# Shaping a minibinder for a ribosome-associated protein

The target is a ribosome-associated protein from Desulfuromonas thiophila.

Target sequence: MRFADDSIQSKSGRKRAAQAIEALALQLVTVPAAWLQKADFSPELRQALTQARALDAHGARKRQIKYLAGLLREDPRQQEQARQLLAGQEQQHQHQAAHFHRLERLRERLCAGEAERAAVLAELTGQVSMSGLAELEQLARGCSGPVDKASYRQLFRLLHQLLAEDSRGQ

Starting binder: SSDEFDKEYEEMSKENKELAKILDDLQKALEDLEDEDDDGFDDEFIKNYKQIIAKIKEYLYFTEYIFLIYLDD

Every structure and binding effect here is computed rather than measured.

## The two binder helices

Q: Suppose the binder carries F62→Q, in helix 2. Does it bind more poorly?

A: No, it is predicted to bind better, and becomes the parent for the next design. F62 touches target A97, F100 and H101; glutamine keeps only A97. The binder shifts, bringing its T63, Y65 and I66 against target F100, E104 and F156, so the gain may come from resettling.

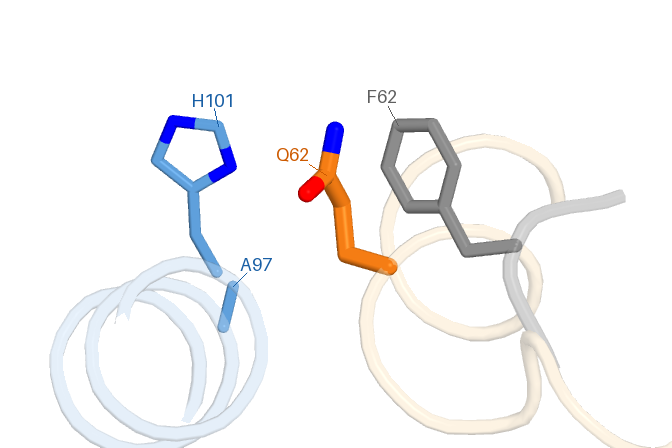
F62→Q near target A97 and H101, with the old binder overlaid on the new pose (old side chain gray, new orange, target blue). Each close-up shows one of several predicted models, with close polar atoms joined by dashes; some don't hold up in repeat predictions, and the text doesn't count them.

Q: With E18→D in helix 1, does the binder hold on any differently?

A: Yes, its predicted hold weakens, so the parent stays. E18 rests against target P32, hydrogen-bonds to the A33 backbone and forms a salt bridge with R53. Aspartate has the same charge but no steady contact, probably because it is one carbon shorter.

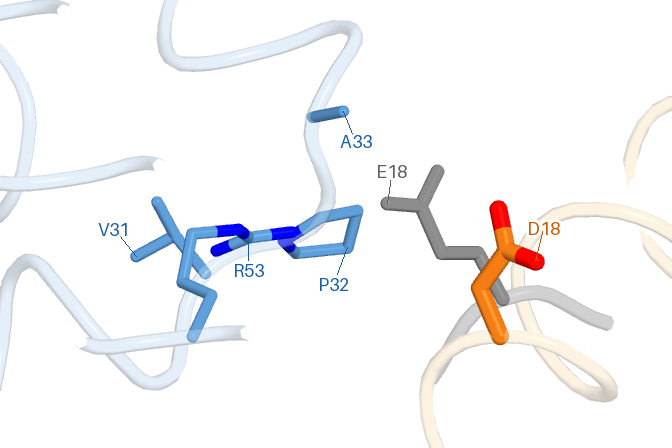
E18→D near target P32, A33 and R53.

Q: Assume N48→I is introduced in helix 2. Is binding predicted to drop?

A: Yes, and the swap is discarded. Isoleucine keeps asparagine's contact with target A23 and adds target L26, while binder Y70 loses target R153. The added hydrophobic contact leaves the drop unexplained.

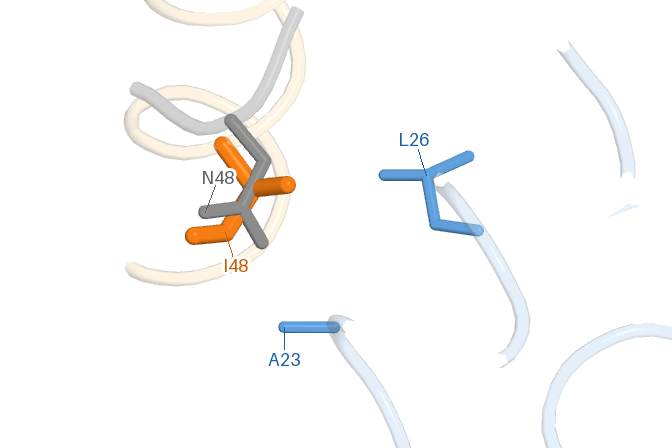
N48→I near target A23 and L26.

## The H58 and F100 patches of the target

Q: Is the A29→D + I66→M + I69→A design a weaker or stronger partner?

A: Stronger, the prediction says, and it becomes the parent. In helix 1, A29 only grazes target R61, whereas negative D29 pairs with it and touches H58. In helix 2, flexible M66 trades target F156 for F100, H101 and E104. Position 69 stays marginal. No swap can be credited alone.

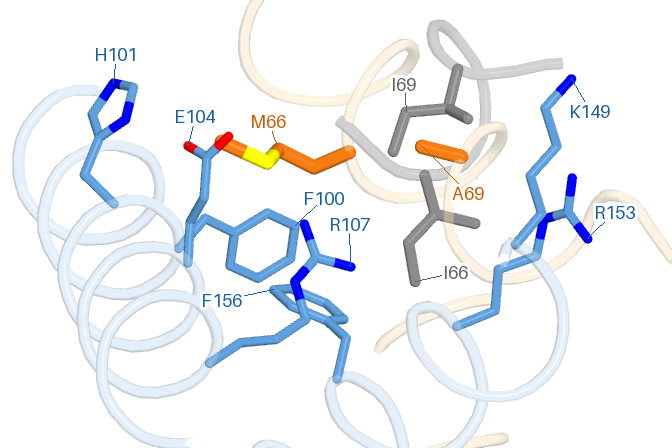
I66→M and I69→A near target F100, H101, E104, R153 and F156.

Q: Does L33→E + Q62→F + M66→I make the association less stable?

A: Yes, far less in the model, so the parent stays. Binder E33 gives up target H58 for a salt bridge with K62, F62 still touches A97, and I66 keeps only F100. The pose shifts and binder E18 leaves target P32, which may outweigh the new charge pair.

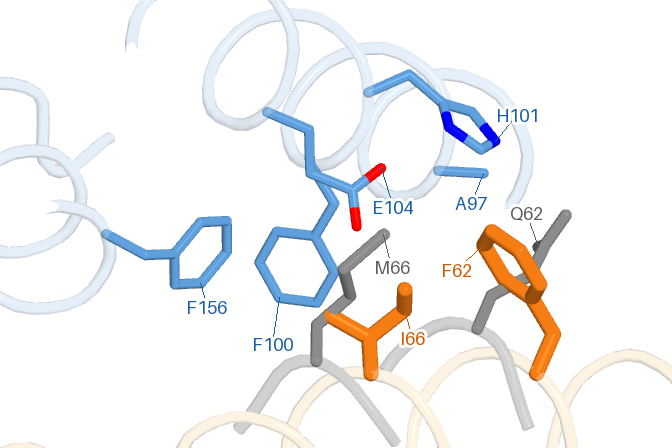
M66→I and Q62→F near target A97, F100, H101 and E104.

Q: Would E18→D + D29→W + M66→R be a step backward?

A: Yes, predicted binding worsens, and none is kept. Binder D18 retains only its bridge to target R53. W29 spreads over target A57, R61, K62 and I65 but forfeits the R61 charge pair. R66 bridges to target E104 and leaves F100 and H101. Since E18→D hurts alone, it plausibly contributes here.

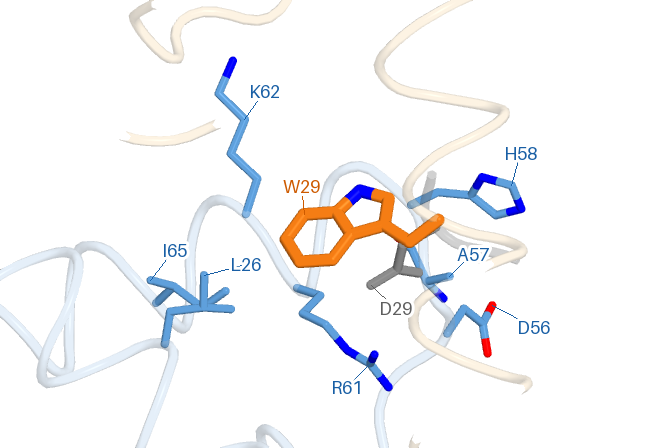
D29→W near target A57, H58, R61, K62 and I65.

## The target's T30 region and the binder's tail

Q: Suppose L19→Q + L71→A + D72→F are present. Is this a poorer binder?

A: No, it is predicted to be about as good, and the parent stays. In helix 1, Q19 touches target P32 just as leucine does. In the tail, A71 loses a faint contact with target R153, and F72, like aspartate, only brushes it.

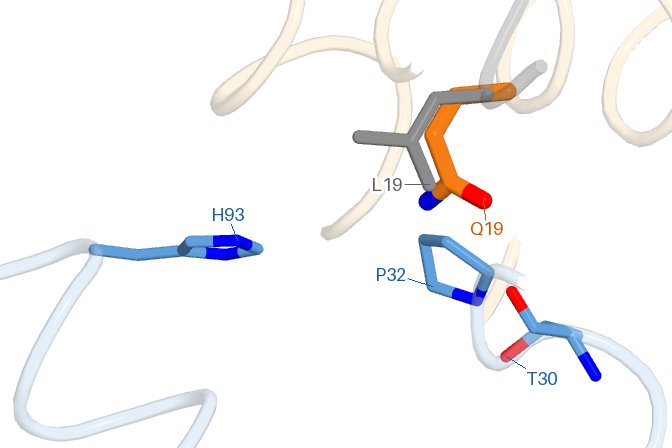
L19→Q near target T30, P32 and H93.

Q: With L26→F + E44→D + L71→H, does the hold change?

A: Yes, the modelled hold is far weaker, and the design is dropped. Binder F26, in helix 1, leaves target T30 for target L26, R61 and I65. Shorter D44, in helix 2, loses target Q19, while H71 remains peripheral. The binder shifts, perhaps to accommodate the ring, and its E18 loses target P32.

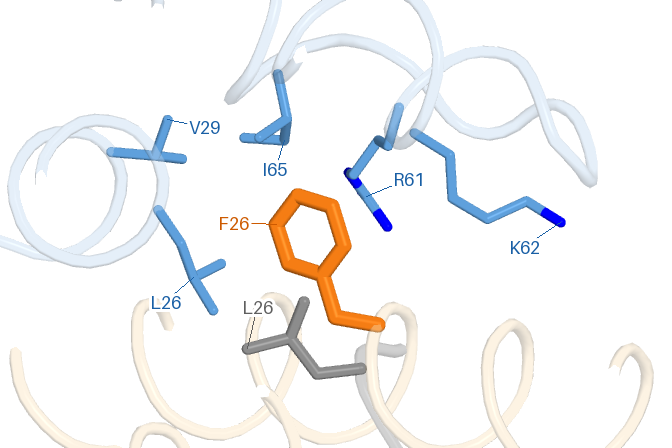
L26→F near target L26, R61 and I65, with the old binder overlaid on the new pose.

Q: Assume M12→Q + I52→A + F67→V are introduced. Does predicted binding fall?

A: No, it stays level, and the parent remains. In helix 1, Q12 replaces contact with target Q96 and F100 by a hydrogen bond to Q96. In helix 2, A52 keeps target L26 but loses Q27 and T30, and V67 loses F100. New contacts elsewhere, including with target H58, may compensate.

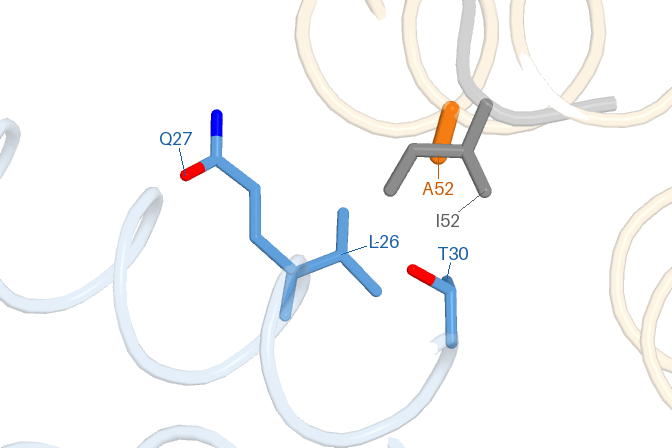
I52→A near target L26, Q27 and T30.

Q: Is M12→F + D29→E + A69→I a weaker or stronger partner?

A: Weaker, by prediction, so it is set aside. Binder F12 keeps target F100 but loses Q96, and I69 finds no steady partner. E29 still bridges to target R61, but it and binder L33 and E36 lose contacts with H58. Aspartate may fit this spot better, though that swap is never tested alone.

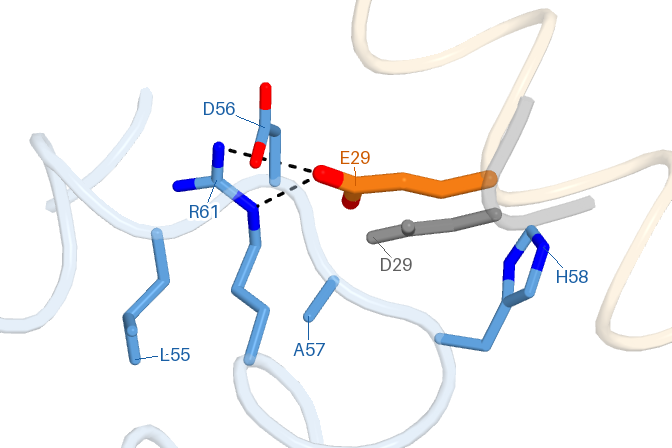
D29→E near target H58 and R61.

## The end of helix 2

Q: Does Y70→V make the association less stable?

A: Yes, it is predicted to be much less stable, and tyrosine stays. Both side chains touch target F156, so local contacts do not explain the loss. The pose shifts, however, and binder M12, E15 and E18 lose contacts with target F100, H93 and P32. Tyrosine may help seat the whole binder.

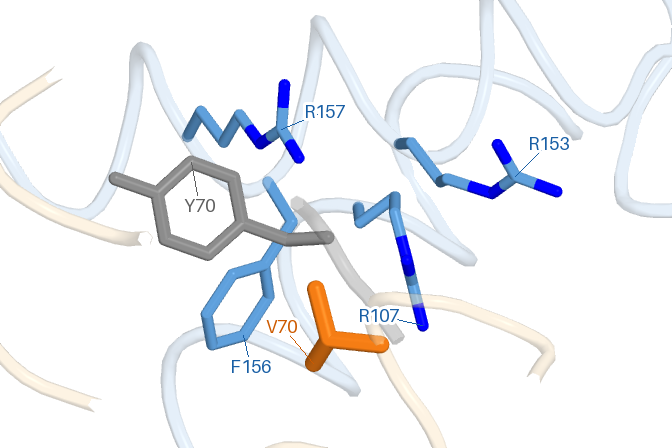
Y70→V near target R153, F156 and R157.

Q: Would E18→Q + Q62→N + Y70→F be a step backward?

A: Yes, a large one in the model, and the parent stands. Uncharged binder Q18 loses the bridge to target R53 and the bond to A33. N62 keeps target A97 and gains a hydrogen bond to H101. F70, lacking the hydroxyl, leaves target F156 and only skims R107 and R153. The blame cannot be divided.

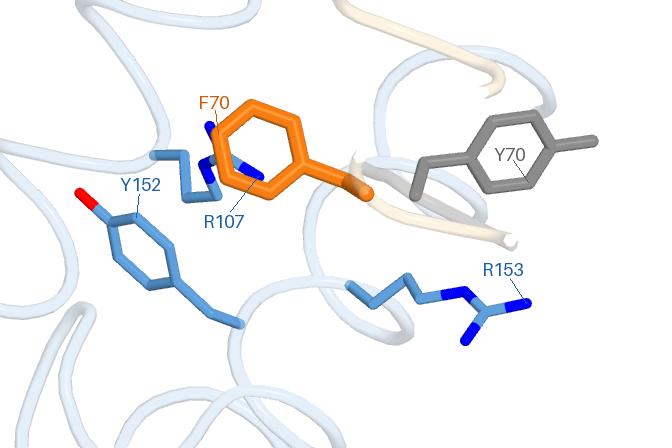
Y70→F near target R107, Y152 and R153, with the old binder overlaid on the new pose.

## Helix 1 and the target's Q96 region

Q: Suppose M12→Q is present alone. Is this a poorer binder?

A: No, predicted binding is about the same, and methionine stays. Glutamine again trades contact with target Q96 and F100 for a hydrogen bond to Q96, apparently an even exchange.

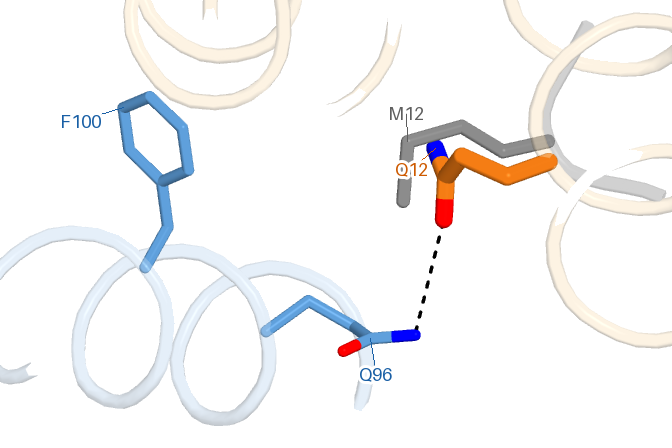
M12→Q near target Q96 and F100.

Q: With E4→Q, does the binder hold on any differently?

A: Not really, the model suggests, and the parent is unchanged. At the start of helix 1, glutamate grazes target A164 and glutamine grazes S167, so the charge probably matters little.

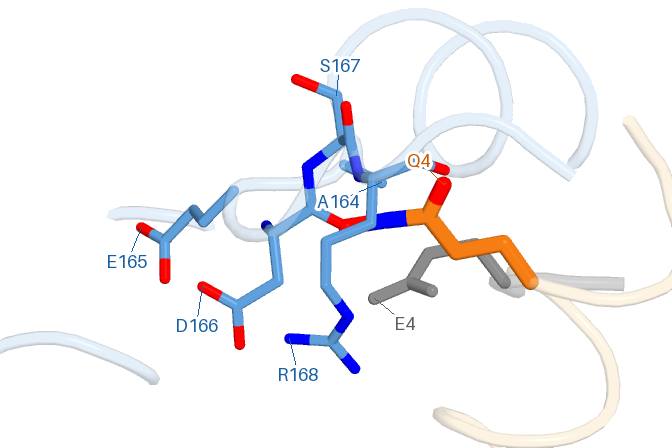
E4→Q near target A164 and S167.

Q: Assume F5→L + Q62→M + Y65→R are introduced. Is binding predicted to drop?

A: No, it is predicted to rise, making this the parent. Binder L5 keeps target H160 and adds Q161. M62 extends from target A97 to Q96 and F100. Y65 has no steady contact in the outgoing parent, whereas long, positive R65 lies against target F100 and bridges to E104. Binder Y9 also gains a hydrogen bond to target H160. The swaps share the credit.

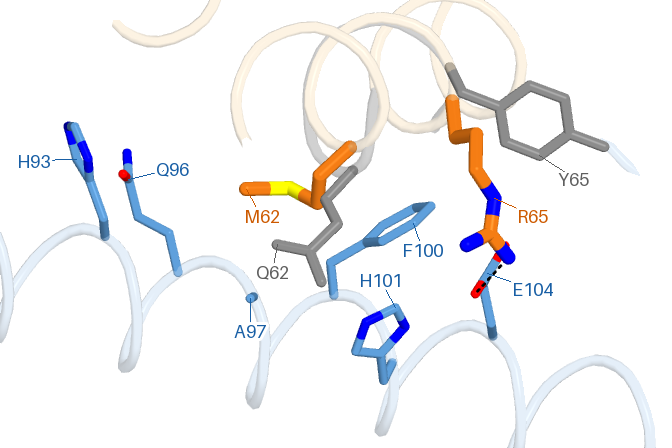
Q62→M and Y65→R near target Q96, A97, F100 and E104.

Q: Is D32→E, in helix 1, a weaker or stronger partner?

A: Neither, by prediction, so aspartate stays. Both acids touch target H58, and glutamate's added hydrogen bond to it brings no apparent benefit.

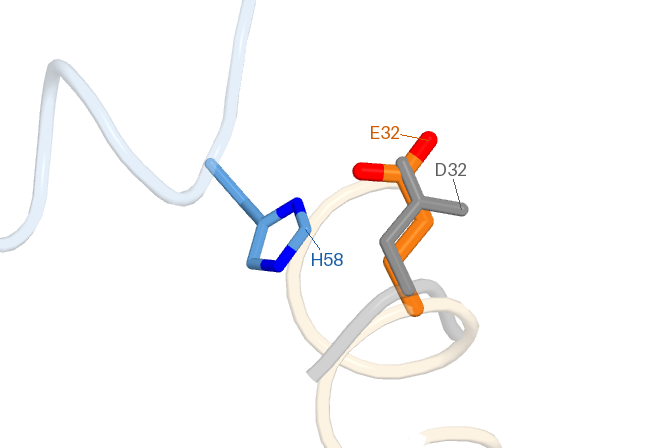
D32→E near target H58.

## What this target wants

The best design, predicted to bind far better than the start, carries F5→L + A29→D + F62→M + Y65→R + I66→M + I69→A.

Final binder: SSDELDKEYEEMSKENKELAKILDDLQKDLEDLEDEDDDGFDDEFIKNYKQIIAKIKEYLYMTERMFLAYLDD

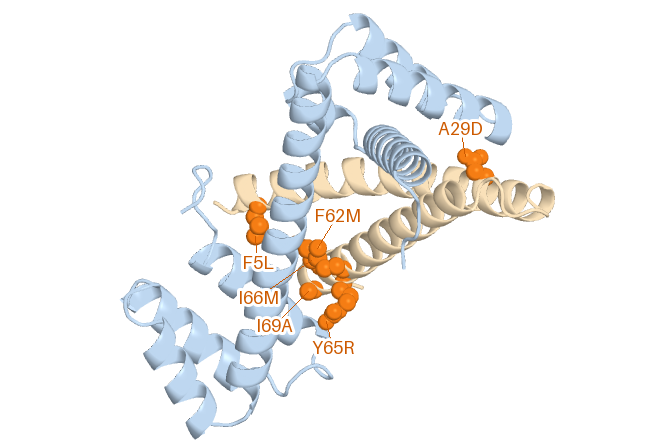
The final complex, with the target pale blue, the binder pale orange and changed side chains as orange spheres.

On helix 1, the predictions favor glutamate at 18, reaching target P32, A33 and R53, and aspartate at 29, beside target H58 and R61. On helix 2, they favor flexible methionines at 62 and 66 against target F100, arginine at 65 opposite target E104, and tyrosine at 70. Support for 29, 65, 66 and M62 comes only from combined swaps.

Binder L5, L26, L33, F45, Y49 and I52 supply further nonpolar contact, while positions 4, 12 and 32 tolerate the swaps tried singly. The predictions argue against shortening E18, valine at 70, isoleucine at 48 and phenylalanine at 62, and more tentatively against large rings at 26 or 29.